The target is a bulb-type lectin domain-containing protein from Parachlamydia sp., and the sequence used here may be just one domain of it.

Target sequence: MKKLAALMVLFVCAFTPLTHMNALIPRAVIDQTTGNGAAAWNFFDGTEFVIQASILKNGVWGTTTTISESLNTSMDPRVAINSNGNVAVIWQGNDPITGLTLLYGTTYNQSLATWASPAAITTTSENVLQDSYLVSISSADEVLVTYSATQILTSVNSIRAIFCPSYGTWAAPIALSP

The site includes an extended stretch of the target from Asn22 to Thr33, with a largely hydrophobic surface beside it that takes in Trp41, Phe43, Leu56 and Trp61. The binder, a 76-residue minibinder, lays a strand along that stretch and a helix across the neighbouring surface.

Starting binder: MTDDEPEIDVDALDAALRAHGFTPRITGVRAYSSNIEFNVEIDRPDRSADPEDILRALQILFDVGQRQRLAAALRR

This is the structural model for those sequences.
């Protein structure tokens, strides 16, 4: 069977999307008190993986927005929402020069209905452990990110945190363990 | 006692998505405070899931999850 032979050869390369598709893996959260929610997911735009997101407000999902930058191989988002409808999204990407795993972040301002420009919130001084990061956002719109990373200069693994006291102001990472 | 019991029946969520034509894999559901958090693979049997499919599936999950939490609260 030409289809079966081509599928076996091309299944690794070309025909996998035709018969067995990779699932989209959204992360989503809803605040049941307000009905506000947010979702983010990996999306292949035809050229690269990006992070897309949508905001749930008044029972309606808004326009899907690409919230990540080009050329970072952005994947595996984490989402948090607070009682004001403000959202924080964190994801991993690769630094294009070093290949190190960095964390990136953005916030959604409910009042302005806008996403901040995404920013790298870690640097190439450390390599972030994949799947190690969590995000939360307080009712005062304070964002806390926790993660594990290996310091490049010392090879020491540590648990680390990043605090953002207001929209768009990421503090430098700090160690929570020695 | 509603505080000690799981508020979210993951098998019911899975069944609801399958009834709407998805082939899901639910890897995490956390209900705490006023929030429900989902981590789920969304797929379809005959094509790639697209962003509209994601949002439809998430709406089903939110509706079922909210009903389950309400039902659990009312048992007390």
């Amino acid at each position: 069977m030409k289809k079966l032979a081509a599928l076996m050869v091309l299944f690794v390369c070309a025909f996998t999307p035709l018969t067995h598709m990779n699932a989209l893996i959204p992360r989503a959260v809803i605040d049941q008190t307000t009905g506000n929610g947010a979702a983010a997911w990996n999306f292949f735009d035809g050229t690269e993986f990006v992070i897309q997101a949508s905001i749930l407000k008044n029972g309606v999902w808004g326009t899907t927005t690409t919230i990540s930058e080009s050329l970072n191989t952005s994947m595996d988002p984490r989402v948090a929402i607070n009682s004001n409808g403000n959202v924080a999204v964190i994801w991993q990407g690769n630094d294009p020069i070093t290949g190190l795993t960095l964390l990136y972040g953005t916030t959604y301002n409910q009042s302005l209905a806008t996403w901040a420009s995404p920013a790298a919130i870690t640097t190439t001084s450390e390599n972030v452990l994949q799947d190690s990061y969590l995000v939360s956002i307080s009712s005062a719109d304070e964002v806390l990110v926790t993660y594990s990373a290996t310091q490049i200069l010392t090879s020491v693994n540590s648990i680390r945190a990043i605090f953002c006291p207001s929209y768009g102001t990421w503090a430098a990472p700090i160690a929570l363990s020695p | 006692m509603t505080d000690d019991e799981p508020e979210i029946d993951v098998d019911a969520l899975d069944a609801a998505l399958r009834a709407h034509g998805f082939t899901p894999r639910i890897t995490g559901v956390r209900a705490y405070s006023s929030n429900i958090e989902f981590n789920v693979e969304i797929d379809r049997p005959d094509r790639s899931a697209d962003p509209e499919d994601i949002l439809r599936a998430l709406q089903i999950l939110f509706d079922v999850g909210q009903r389950q939490r309400l039902a659990a609260a009312l048992r007390r």

Nothing here comes from measurement: every structure and every effect on binding is a computed prediction. Each round makes one or more replacements in the running best and is compared with it.

## Round 1: position 62

Phe62, on the binder's helix, rests against the target's Ile30 and Leu56. Does F62Y leave predicted binding unchanged?

No, predicted binding goes up, and F62Y enters the running best. Tyr62 keeps Leu56 and meets Gly59 in place of Ile30. Tyrosine preserves the aromatic ring while adding a polar tip, which may suit the border between a hydrophobic patch and a loop.

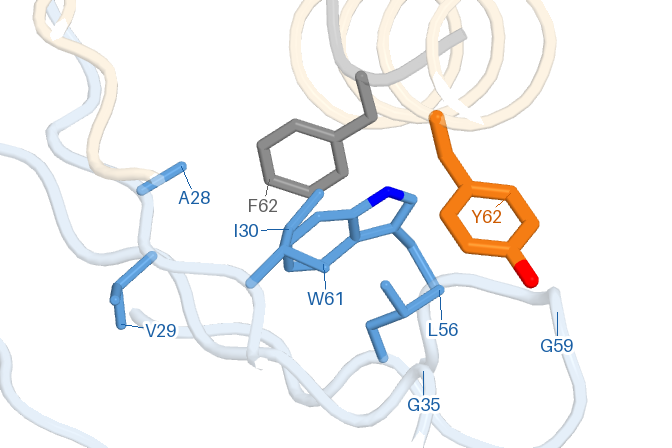
F62Y, with the old side chain in gray, the new one in orange and target residues, including Ile30, Leu56 and Gly59, in blue. Dashes in these pictures mark polar contacts in a single prediction; the discussion ignores those that don't recur across predictions.

## Round 2: position 58

The binder's helical Leu58 touches the target's Ala39 and Trp61, and its backbone hydrogen-bonds to Trp61. How would you characterise the impact of L58F on the modelled bound state?

The modelled bound state is destabilised, so Leu58 stays. Phe58 reaches the target's Pro26 and Ala28 as well, but the bond to Trp61 disappears, as does the one from neighbouring Gln59. The binder's Val40 also loses its backbone pairing with Pro26. The bulkier ring probably shifts the helix, and the added contacts do not compensate.

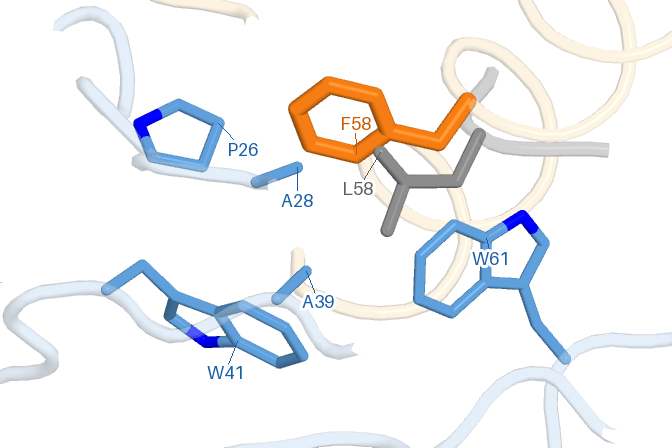
L58F among the target's Pro26, Ala28, Ala39 and Trp61.

## Round 3: position 59

Next along the helix, Gln59 lies against the target's Trp61 and hydrogen-bonds to the backbone of Gly59 and Trp61. Does Q59T render the binder less effective at binding in the model?

Yes, it is predicted to be less effective, and Gln59 remains. Thr59 only grazes Trp61 and makes neither bond. Threonine is polar too, but seems too short to reach the backbone groups that glutamine's amide engages.

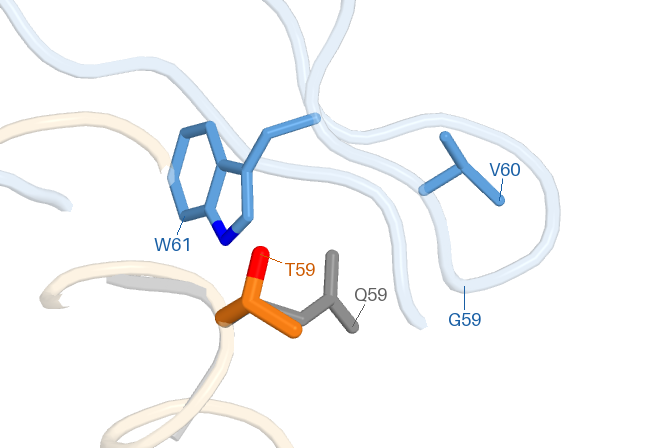
Q59T beside the target's Gly59, Val60 and Trp61.

## Round 4: positions 34, 42 and 50

The binder's loop residue Ser34 hydrogen-bonds to the target's Asp31 and pairs its backbone with Gln32. On the strand, Ile42 pairs with Leu24 and touches Pro26, while Asp50, in another loop, brushes Leu24. How would you describe the combined impact of S34E, I42V and D50N on predicted binding?

Negative, most likely, and none is kept. Glu34 retains the backbone pairing and meets Thr33, but loses the bond to Asp31. Val42 and Asn50 keep their predecessors' contacts, while the binder's Val40 parts from Pro26. A new carboxylate near Asp31 is a plausible liability, though the three effects cannot be separated.

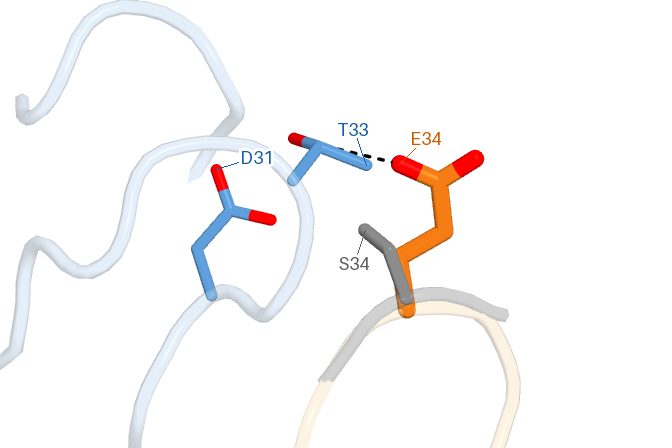
S34E near the target's Asp31 and Thr33.

## Round 5: positions 49, 58 and 59

The binder's loop residue Ala49 lightly touches the target's Leu24, while Leu58 and Gln59 both contact and hydrogen-bond to Trp61. In the computational model, do A49G, L58V and Q59S together tighten or loosen the complex?

They loosen the modelled complex greatly and are discarded. The binder can no longer be placed reliably, so there are no new contacts to interpret. Shortening both residues at Trp61 may undermine the helix's hold, and glycine may slacken the loop, but no single replacement can be blamed.

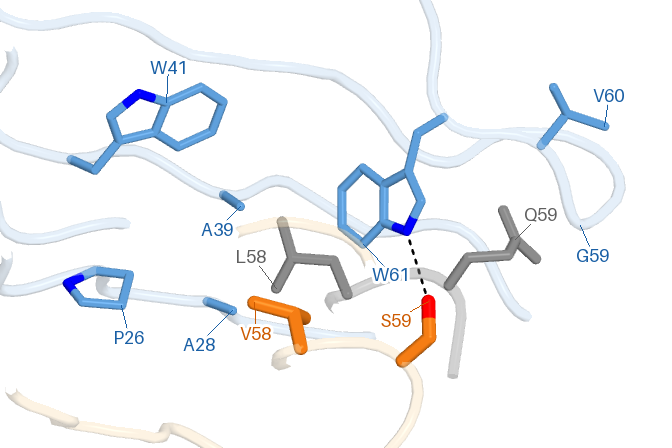
L58V and Q59S with the target's Pro26, Ala39, Gly59 and Trp61.

## Round 6: position 38

Phe38, on the binder's strand, pairs its backbone with the target's Ala28 and sets its ring against Ala28 and Ile30. Judge the F38M variant: does predicted binding drop?

Yes, it drops in the model, so Phe38 stays. Met38 preserves the pairing and the Ile30 contact, but its side chain leaves Ala28. Farther along, the binder's Ser34 loses its bond to Asp31 and Asn35 lets go of Val29. A broad, rigid ring probably seats the strand better than flexible methionine does.

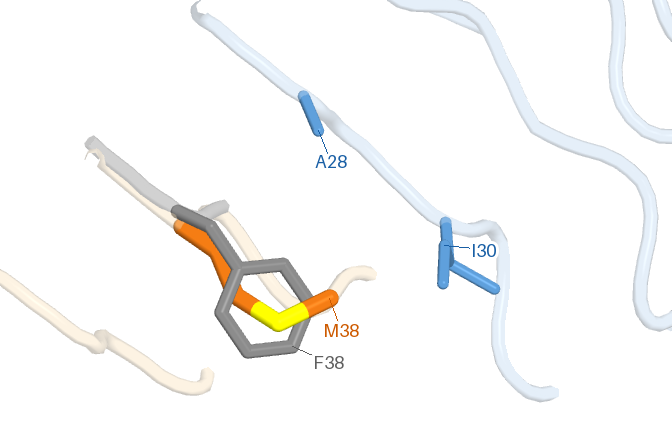
F38M against the target's Ala28 and Ile30.

## Round 7: position 51

Pro51 sits at the start of the binder's helix, against the target's Phe43. Does P51K leave predicted binding unchanged?

No, predicted binding goes down, and proline is retained. Lys51 touches Thr64 instead of Phe43. The likely cost is the lost fit of a compact nonpolar ring against an aromatic one, perhaps along with the rigidity proline gives the beginning of a helix.

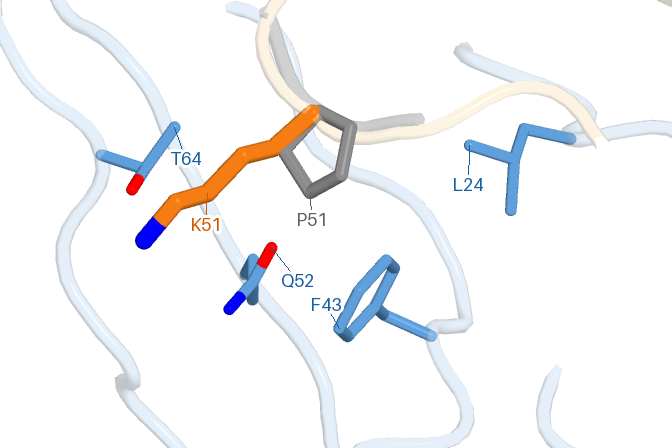
P51K near the target's Phe43 and Thr64.

## Round 8: positions 41 and 42

On the binder's strand, Glu41 touches the target's Ala23 and Ile25, and Ile42 contacts Pro26 while pairing with Leu24. How would you characterise the impact of E41L and I42L on the modelled bound state?

The modelled bound state is destabilised, and the pair is set aside. Both leucines keep the old contacts, and only the binder's Val40 slips off Pro26, which explains little. Isoleucine generally favors strands more than leucine does, but either replacement could be responsible.

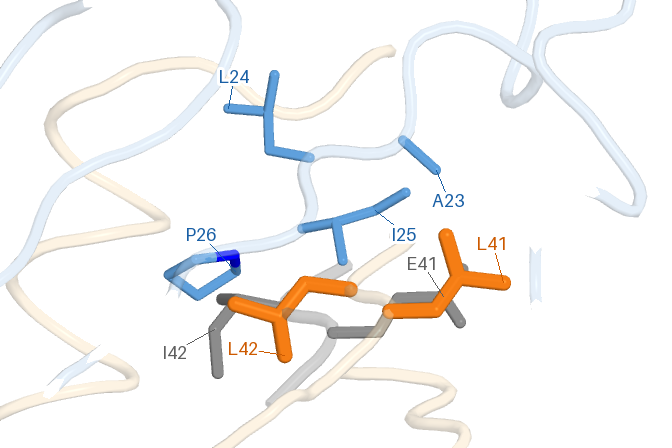
E41L and I42L along the target's Ala23, Leu24, Ile25 and Pro26.

## Round 9: position 50

Asp50, just before the binder's helix, makes only glancing contact with the target's Leu24. Does D50T render the binder less effective at binding in the model?

No, it is predicted to be more effective, and D50T joins the running best. Thr50 touches Leu24 just as lightly, so contacts do not explain the gain. Threonine may cap the helix while removing a charge near a hydrophobic residue. Neutral asparagine was part of round 4's decline, but its own effect is unknown.

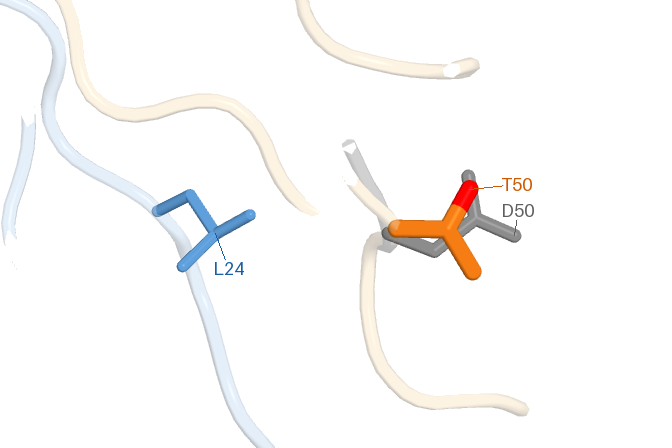
D50T beside the target's Leu24.

## Round 10: position 69

Far along the binder's helix, Arg69 lies against the target's Gln32. How would you describe the impact of R69N on predicted binding?

Negative, most likely, so Arg69 stays. Asn69 forms a hydrogen bond to Gln32, and the binder's Ser48 gains one to Asn22, but the broader contact with Gln32 is lost. An exposed hydrogen bond competes with water and may be worth less here than the surface a larger side chain covers.

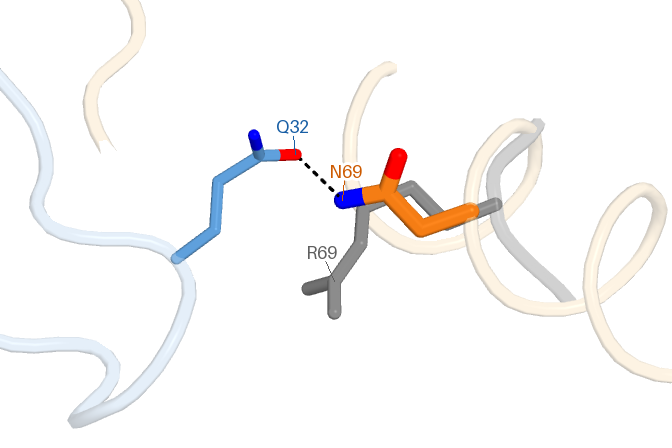
R69N next to the target's Gln32.

## Round 11: positions 35 and 48

The binder's strand residue Asn35 touches the target's Val29, and its loop residue Ser48 hydrogen-bonds to the backbone of Asn22. In the computational model, do N35I and S48P tighten or loosen the complex?

They tighten the modelled complex, and both are carried forward. Ile35 spans Val29 and Asp31, Pro48 rests on Asn22 without the hydrogen bond, and the binder's Asn39 gains contact with Arg27. Isoleucine suits both a strand and a valine neighbour, while proline may stiffen the loop. The credit belongs to the pair.

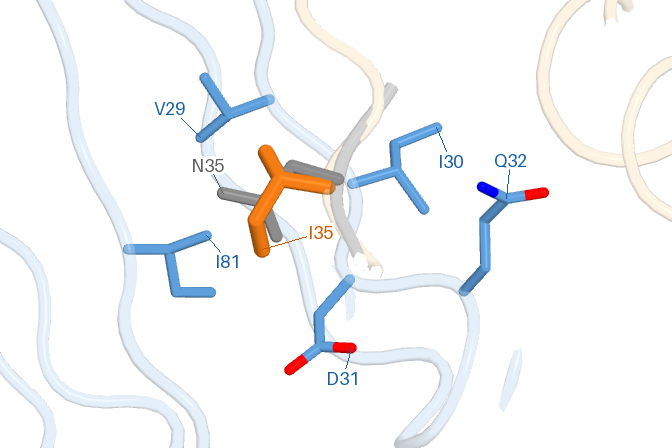
N35I with the target's Val29, Asp31 and Ile81.

## Round 12: position 69

In the running best, Arg69 lies against the target's Gln32 and now also hydrogen-bonds to its backbone. Judge the R69Y variant: does predicted binding drop?

No, it holds roughly steady in the model, and arginine remains. Tyr69 gives up the bond but covers Gln32 and Thr33, while the backbone of the binder's Gly65 bonds to Gln32. Together with the asparagine result, this suggests that size matters more here than positive charge.

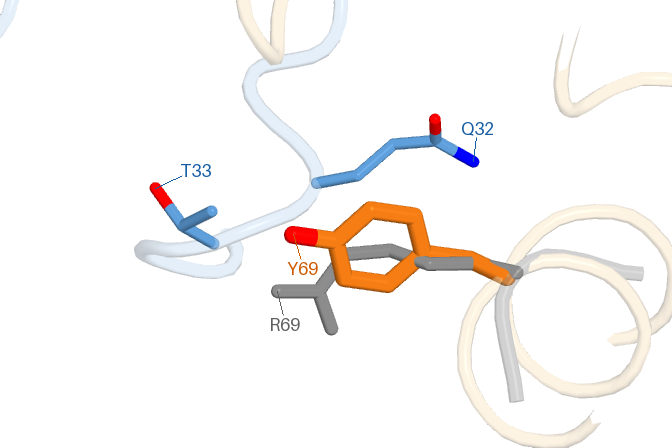
R69Y by the target's Gln32 and Thr33.

## Round 13: position 34

The binder's Ser34 hydrogen-bonds to the target's Asp31 and pairs its backbone with Gln32. Does S34T leave predicted binding unchanged?

Yes, it is essentially unchanged in the model, and Ser34 stays. Thr34 keeps both interactions and adds contact with Thr33. The shared hydroxyl probably does the useful work, which would fit the decline of the round 4 variant containing Glu34.

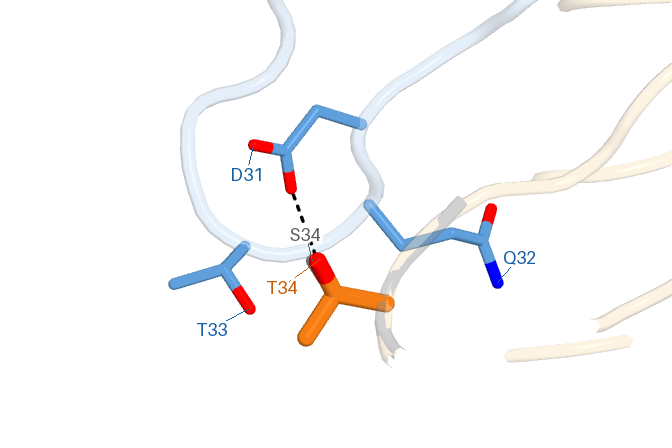
S34T alongside the target's Asp31, Gln32 and Thr33.

## Round 14: position 39

Asn39, on the binder's strand, rests against the target's Arg27. How would you characterise the impact of N39D on the modelled bound state?

The modelled bound state is practically unaltered, so N39D is not adopted. Asp39 keeps the contact and forms a salt bridge with Arg27, but the binder's Arg30 now lies close to that same positive charge. Repulsion between the arginines may cancel the attraction.

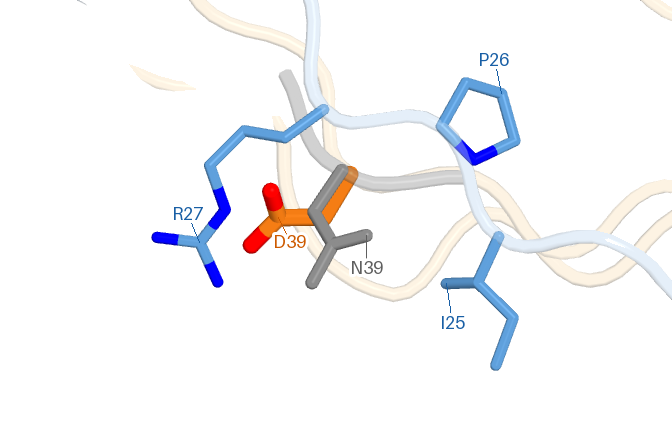
N39D facing the target's Arg27.

## Round 15: positions 49, 65 and 66

The binder's Ala49 now touches the target's Leu24 and pairs its backbone with Asn22. On the helix, Gly65 and Gln66 have no lasting contact with the target. Do A49P, G65S and Q66S render the binder less effective at binding in the model?

No, it is predicted to be more effective, and all three enter the running best. Pro49 loses the pairing but lies against Ala23 and Leu24. Ser65 skims Gln32, and Ser66 stays clear of the target. Proline may fix the loop against nonpolar residues, and replacing glycine may steady the helix, but neither effect is isolated.

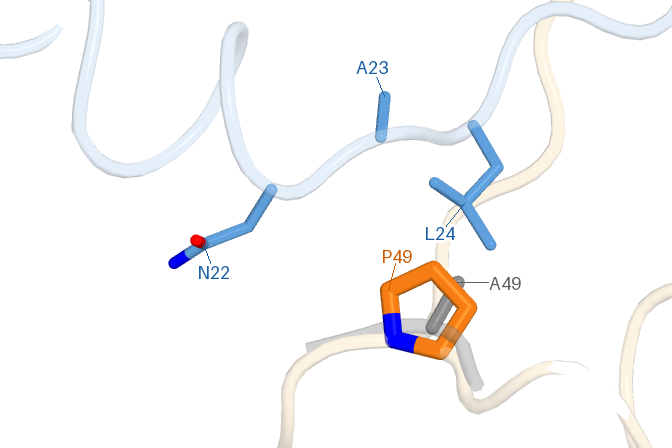
A49P with the target's Asn22, Ala23 and Leu24.

## Round 16: position 54

The binder's helical Ile54 nestles among the target's Leu24, Pro26 and Trp41. How would you describe the impact of I54V on predicted binding?

Negligible, most likely, and Ile54 stays. Val54 reaches the same residues, so this hydrophobic patch appears to accept a slightly smaller branched side chain.

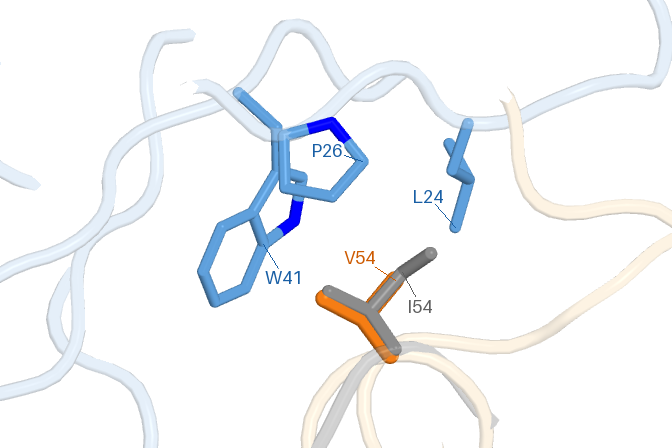
I54V amid the target's Leu24, Pro26 and Trp41.

## What the predictions favor

The best design overall comes from round 15 and carries N35I, S48P, A49P, D50T, F62Y, G65S and Q66S. It is predicted to bind far better than the starting design, with a confidently modelled interface.

Final binder: MTDDEPEIDVDALDAALRAHGFTPRITGVRAYSSIIEFNVEIDRPDRPPTPEDILRALQILYDVSSRQRLAAALRR

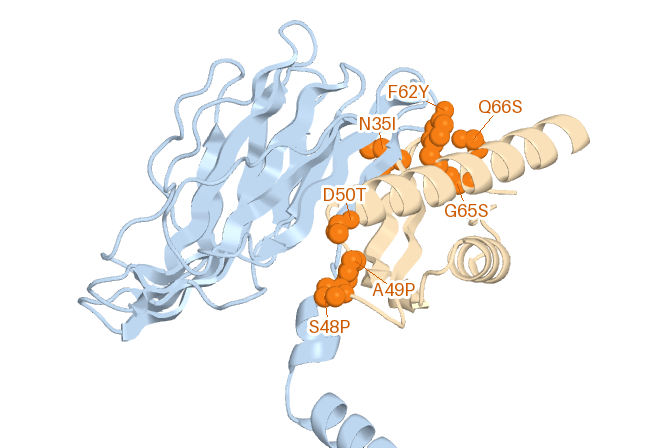
The final complex, with the target in pale blue, the binder in pale orange and side chains that differ from the start as orange spheres.

The predictions favor a binder strand whose backbone pairs with the target's Leu24, Ala28, Ile30 and Gln32. Along it, they favor a small hydroxyl side chain at binder position 34 for Asp31 and an aromatic ring at 38 over Ala28 and Ile30. Isoleucine at 35 and prolines at 48 and 49 belong to improved designs, though each is tested only in combination. Threonine at 50 helps on its own.

On the binder's helix, the predictions favor proline at 51 against the target's Phe43, isoleucine or valine at 54 near Trp41, and leucine at 58 with glutamine at 59 to hold Trp61. Tyrosine suits 62, beside Leu56, and a large side chain such as arginine or tyrosine suits 69, over Gln32.

They argue against phenylalanine at binder position 58, methionine at 38, lysine at 51 and short side chains at 59 or 69, and most strongly against shrinking 49, 58 and 59 together. An added contact or salt bridge does not by itself improve predicted binding, especially when it comes with the loss of an existing interaction.